User: The target is a chordate calponin-homology (CH) domain-containing protein.
Target sequence: RKMFTAMDNSSNKSTGGKKVGRSPTFVVPNANNVKQMLLKWCQAKTRGYDHVDINNFSGSWASGMAFCALVHNFFPEAYDYSTLDPKARAKNFTLAFDAAERLGEIPPLLDPEDMIRMAEPDWKCVYTYIMEFYKRI
Starting nanobody, numbered sequentially: DVQLVESGGGVVQPGGSLRLSCVASGYTSDIGTIGWYRQAPGKEREKVAHIIFFRFIEYADSAKGRFTISRDESKNTVYLQMNSLRPEDTAAYYCRARYMLTDVDYWGQGTLVTVSS

Model: Every structure and binding outcome discussed here is a computed prediction, not a measurement.

User: What does Phe54Tyr do in the nanobody's CDR2?

Model: It is predicted to diminish binding, so the starting design remains the baseline. Phe54 lies against Phe26 and Val28 in a target loop, while tyrosine keeps Phe26 but trades Val28 for Pro29. The added hydroxyl may be a poor match for this nonpolar patch.

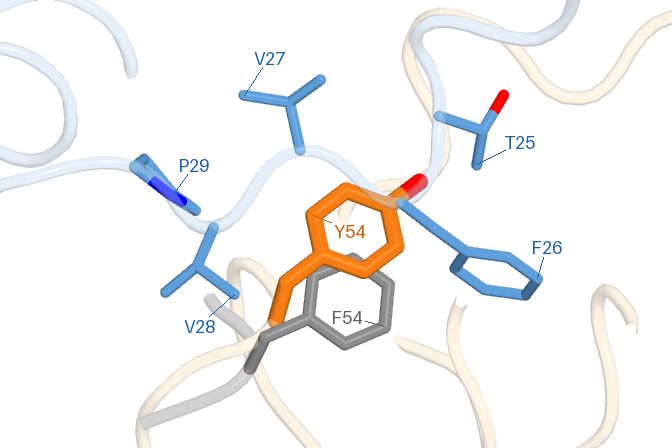
Phe54Tyr beside target Phe26, Val28 and Pro29, with the old side chain gray, the new one orange and target residues blue. Throughout, dashed lines are the polar contacts of just the one model drawn; some don't hold up in repeat predictions, and the text doesn't count them.

User: And Leu101Phe, in CDR3?

Model: Predicted binding stays about the same, and the baseline stands. Leucine rests against target Lys40. Phenylalanine keeps that contact, reaches target Trp41 and forms a backbone hydrogen bond to target Lys45 as the nanobody shifts, but these additions bring no evident benefit.

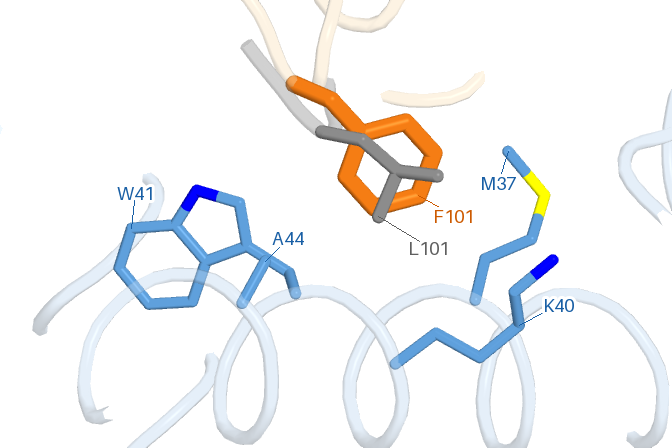
Leu101Phe with target Lys40 and Trp41.

User: How does Thr33Tyr in CDR1 fare?

Model: This mutation is predicted to diminish binding and is dropped. Threonine only grazes target Tyr134, whereas tyrosine presses against it, and CDR3 gains contacts with target Leu38 and Trp41. The contacts do not explain the loss.

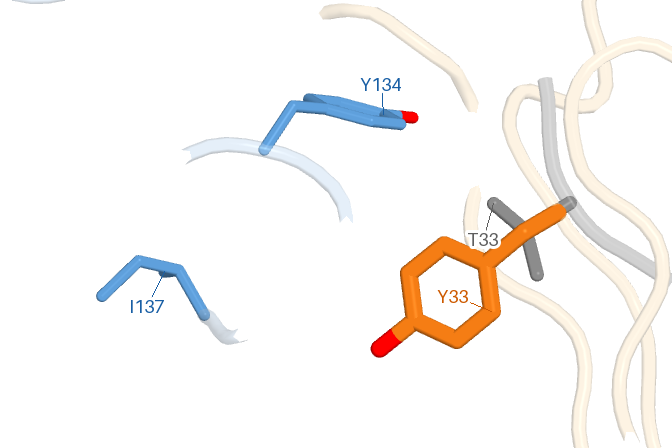
Thr33Tyr near target Tyr134 and Ile137.

User: What about Arg55Ser/Asp103Asn, across CDR2 and CDR3?

Model: Together they are predicted to diminish binding, so neither is kept. Serine loses the hydrogen bond from Arg55 to the target's Pro29 backbone. Asparagine replaces the salt bridge between Asp103 and target Lys45 with a hydrogen bond to target Trp41. The nanobody also moves, and its Phe54 leaves target Val28. Losing the charge pair could matter, but this candidate cannot separate the two mutations.

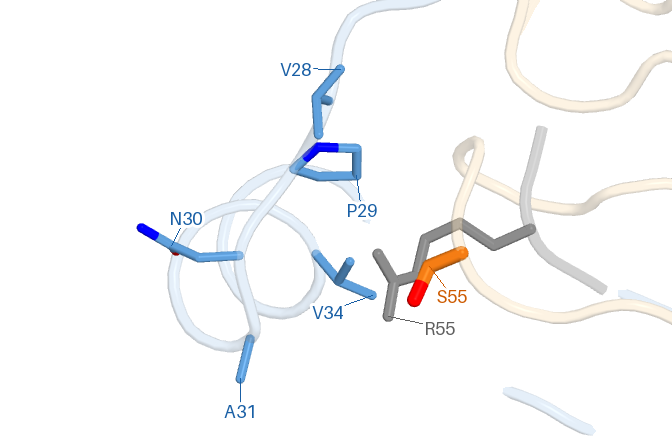
Arg55Ser with target Pro29, Asn30 and Val34.

User: What happens with Phe53Trp in CDR2?

Model: Tryptophan is predicted to diminish binding, and Phe53 stays. The phenyl ring sits among Val34, Met37, Met131 and Tyr134 on the target's helices. The larger indole adds target Leu38 and a hydrogen bond to Tyr134 but loses Met131, suggesting that this hydrophobic site is particular about shape.

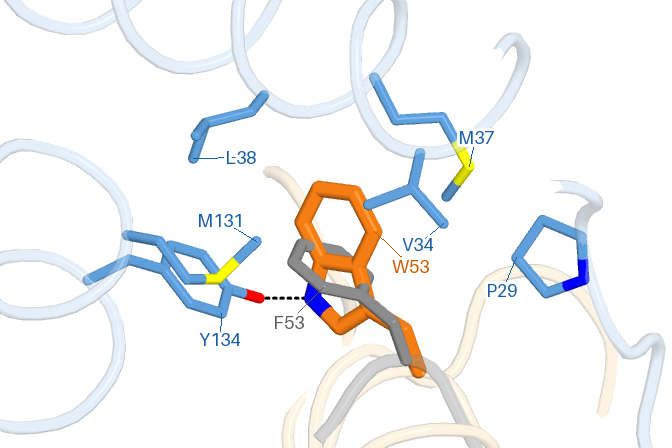
Phe53Trp among target Val34, Met37, Leu38, Met131 and Tyr134.

User: And Arg55Ile?

Model: It is predicted to leave binding essentially unchanged and is not adopted. The hydrogen bond to the target's Pro29 backbone disappears, isoleucine merely brushes target Val28 and Val34, and the nanobody's Phe54 loses Val28. Arginine's hydrogen bond therefore seems dispensable in this baseline.

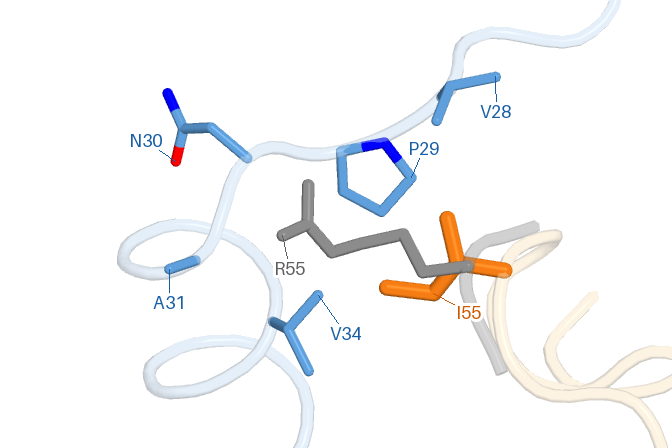
Arg55Ile near target Val28, Pro29 and Val34.

User: What does Phe54Leu do?

Model: Predicted binding holds about level, so the baseline keeps Phe54. Leucine covers the same target residues, Phe26 and Val28, and the nanobody's Thr28 gains a hydrogen bond to the target's Pro24 backbone. Considered alongside tyrosine, this suggests that nonpolar bulk matters more here than an aromatic ring.

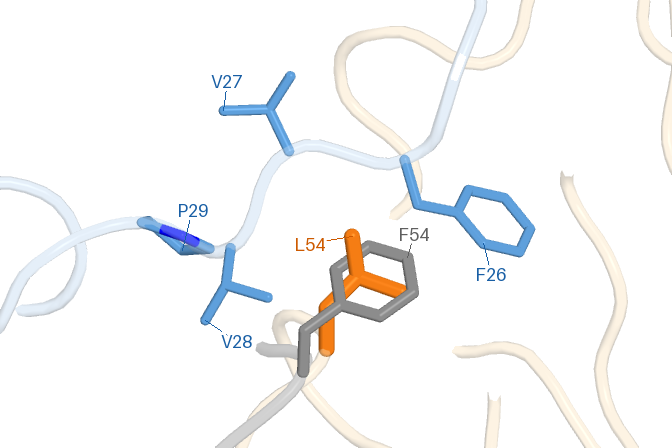
Phe54Leu beside target Phe26 and Val28.

User: How about Met100Phe in CDR3?

Model: It is predicted to boost binding, and this candidate becomes the baseline. Methionine touches target Met37, Trp41 and Tyr134, while phenylalanine retains just Met37 and Tyr134. The contacts alone do not explain the gain, though a less flexible hydrophobic side chain may settle onto this surface at lower cost.

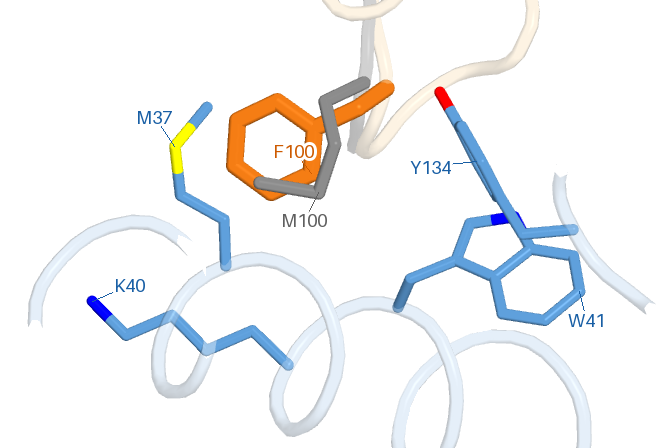
Met100Phe with target Met37, Trp41 and Tyr134.

User: What comes of Ile52Phe/Phe100Val, in CDR2 and CDR3?

Model: The pair is predicted to boost binding, and both mutations enter the baseline. Phe52 meets target Tyr134 and Lys135, as isoleucine did, while Val100 keeps target Met37 and exchanges Tyr134 for Trp41. The nanobody repositions, bringing its Arg55 against target Asn30 and its Leu101 against Trp41. A larger residue at 52 and a smaller one at 100 may share the space around Tyr134 better, but neither can be credited alone.

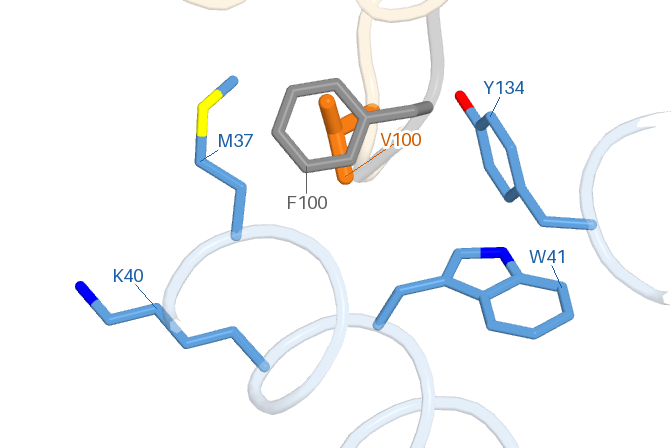
Phe100Val with target Met37, Trp41 and Tyr134.

User: And Arg55Glu/Val100Phe?

Model: This candidate is predicted to diminish binding and is set aside. In the baseline, Arg55 contacts target Asn30 and hydrogen bonds to the backbone at target Asp8 and Pro29, all of which glutamate gives up. Phe100 keeps target Met37 and Trp41 and adds a backbone hydrogen bond to the latter, but Leu101 loses Trp41 as the nanobody shifts. Either mutation could be responsible.

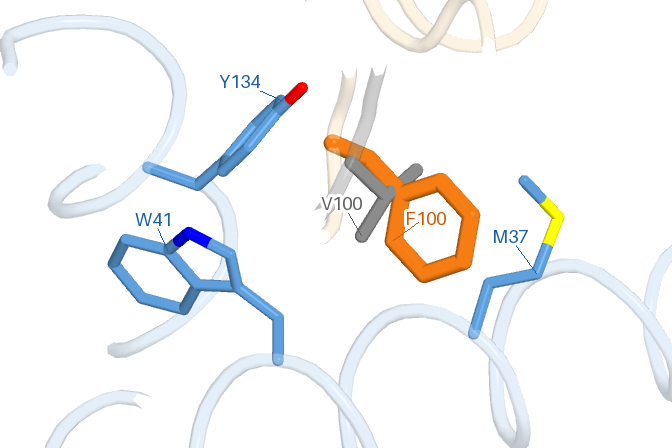
Val100Phe with target Met37, Trp41 and Tyr134.

User: What is the effect of Phe52Ile/Phe54Tyr?

Model: The combination is predicted to diminish binding sharply, leaving the baseline in place. Ile52 still touches target Tyr134 and Lys135, and Tyr54 adds target Pro29 to Phe26 and Val28, so the contacts reveal little. Tyr54 was already unfavorable alone, and the smaller residue at 52 may compound that.

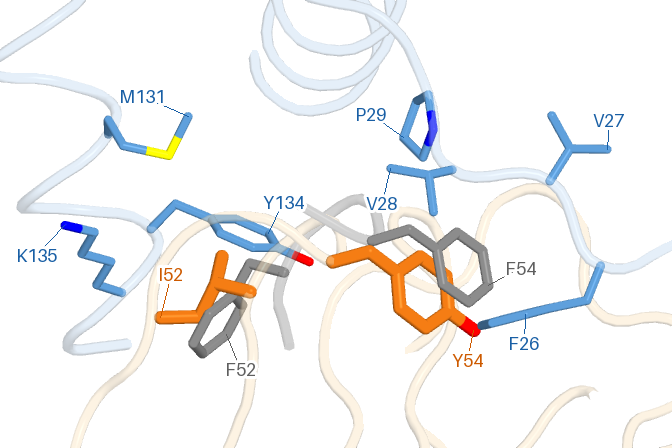
Phe52Ile/Phe54Tyr with target Phe26, Val28, Pro29, Tyr134 and Lys135.

User: And Phe52Ile/Arg55Glu?

Model: These mutations are predicted to diminish binding greatly and are not kept. Ile52 retains target Tyr134 and Lys135, but Glu55 has no stable contact to replace those of arginine. The nanobody's position changes, and its Glu58 loses the salt bridge to Lys135. An acid at 55 might be repelled by target Asp8, although its effect is not isolated.

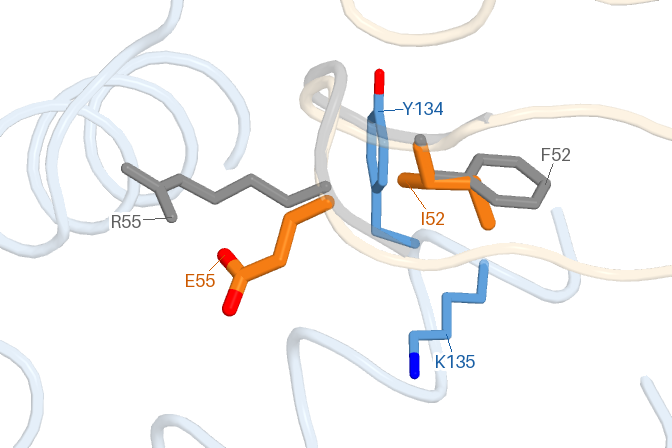
Phe52Ile/Arg55Glu with target Tyr134 and Lys135, the old binder laid onto the new pose.

User: What about Phe54Tyr/Asp105Asn, in CDR2 and CDR3?

Model: This pair is predicted to diminish binding steeply, so it is discarded. Tyr54 leaves target Phe26 and Val28 for Pro29, and in the altered arrangement the framework's Val78 also loses Phe26. New hydrogen bonds from the nanobody's Thr33 and Arg98 to target Tyr134 apparently do not compensate. Neither residue at 105 contacts the target consistently, making Tyr54 the likelier cause, though an indirect effect remains possible.

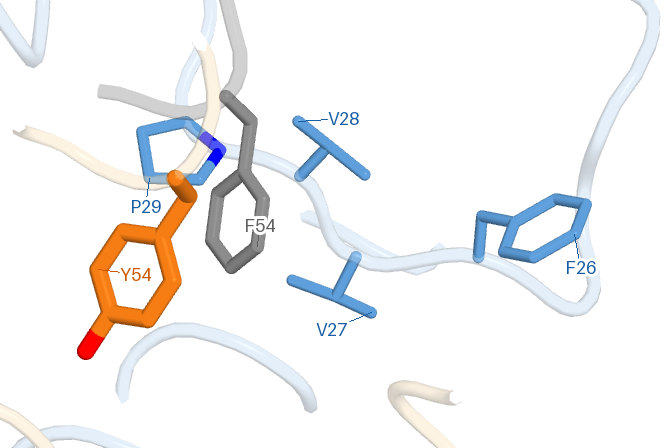
Phe54Tyr beside target Phe26, Val28 and Pro29.

User: How does Phe53Met fare?

Model: Methionine is predicted to diminish binding severely, and the baseline retains Phe53. The new side chain keeps target Val34, Met131 and Tyr134 but swaps Met37 for Leu38. As the nanobody moves, its Phe52 loses Tyr134, and its Thr28 and Phe54 lose target Phe26. With tryptophan also unfavorable, the phenyl ring's shape seems to position the surrounding interface.

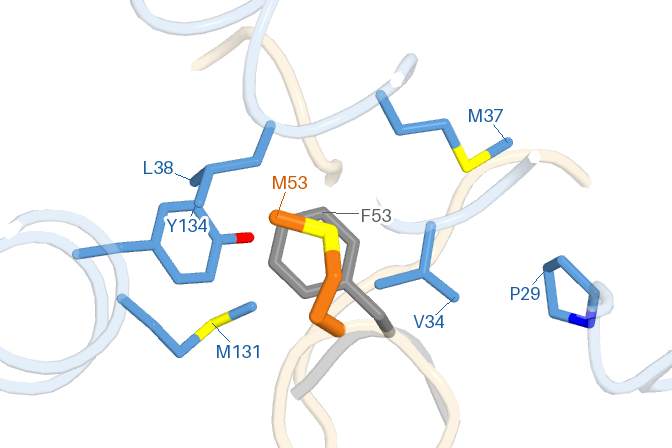
Phe53Met among target Val34, Met37, Leu38, Met131 and Tyr134.

User: And Phe54Tyr/Arg55Glu?

Model: The two are predicted to diminish binding substantially, and neither carries forward. Tyr54 trades target Val28 for Pro29, while Glu55 only skims Pro29 and lacks arginine's hydrogen bonds. The nanobody shifts, its Thr28 leaves target Phe26, and its Asn76 loses a hydrogen bond to the target's Pro24 backbone. Both mutations plausibly loosen the hold on this loop.

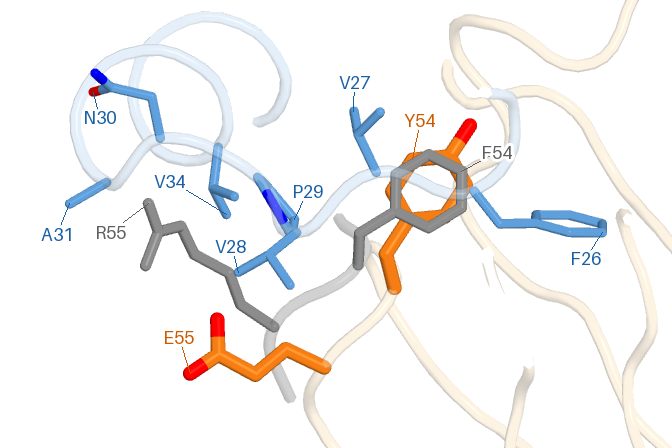
Phe54Tyr/Arg55Glu with target Phe26, Val28, Pro29 and Asn30.

User: What does Phe52Arg do?

Model: It is predicted to diminish binding drastically, so Phe52 stays. The ring lies against target Tyr134 and Lys135, but with arginine no reliable bound arrangement emerges, and new contacts cannot be described. A positive charge beside Lys135, replacing a nonpolar surface, is a plausible cause.

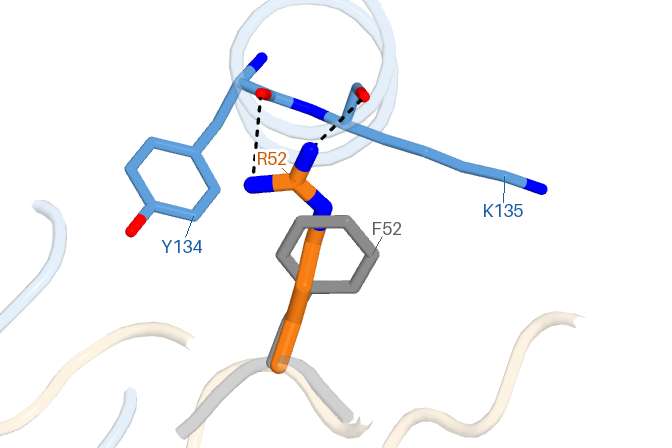
Phe52Arg with target Tyr134 and Lys135.

User: What about Phe54Ala/Glu58Met, both in CDR2?

Model: This candidate is predicted to diminish binding, and the baseline stands. Alanine keeps target Val28 but loses Phe26. Met58 lies against target Lys135 and Arg136, giving up glutamate's salt bridge to Lys135 and hydrogen bond to target Thr5. The nanobody also shifts and loses some other contacts with the target loop. These losses may outweigh removing a negative charge near target Glu132, but the mutations' separate effects are unknown.

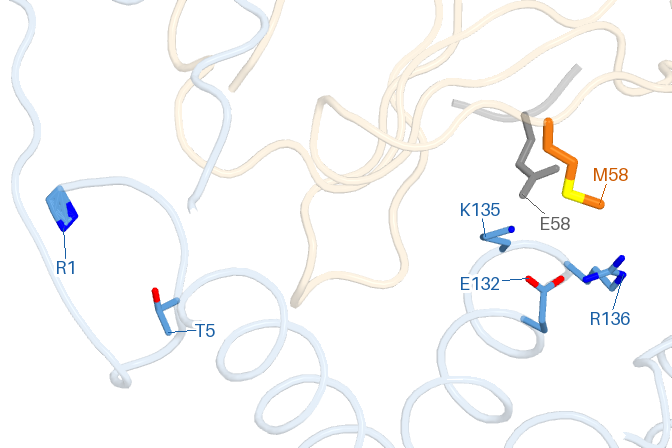
Glu58Met with target Thr5, Glu132, Lys135 and Arg136.

User: Which design is best overall?

Model: The baseline carrying Ile52Phe/Met100Val relative to the start. It is predicted to bind far better than the starting nanobody, and its interface is modelled with confidence.
Final sequence: DVQLVESGGGVVQPGGSLRLSCVASGYTSDIGTIGWYRQAPGKEREKVAHIFFFRFIEYADSAKGRFTISRDESKNTVYLQMNSLRPEDTAAYYCRARYVLTDVDYWGQGTLVTVSS

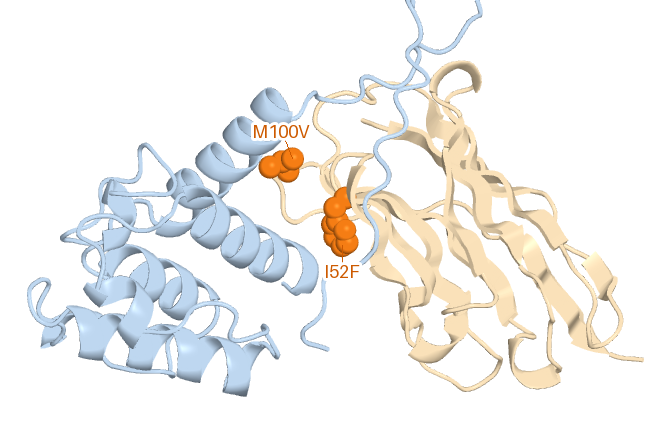
The whole final complex, with the target pale blue, the binder pale orange and side chains that differ from the start as orange spheres.

User: What does this target want from a binder?

Model: The predictions favor a hydrophobic CDR2 spanning the target's helices and neighboring loop. Nanobody position 53 prefers phenylalanine against target Val34, Met37, Met131 and Tyr134. Position 54 takes phenylalanine or leucine against target Phe26 and Val28. Phenylalanine at 52, against target Tyr134 and Lys135, is favored together with valine at 100, against target Met37 and Trp41. Position 101 accepts leucine or phenylalanine beside target Lys40.

Around this core, the best model holds target Phe26 with the nanobody's Ala24, Thr28, Glu73, Asn76 and Val78. Its Arg55 hydrogen bonds to the target backbone, although isoleucine was tolerated there in the starting design. Its Glu58 and Asp103 pair with target Lys135 and Lys45, respectively, and seem worth keeping, though neither was changed alone.

The predictions disfavor arginine at 52, tryptophan or methionine at 53, and tyrosine at 33 or 54, as well as every combination containing glutamate at 55. Well-fitting nonpolar side chains appear to matter more than simply adding contacts.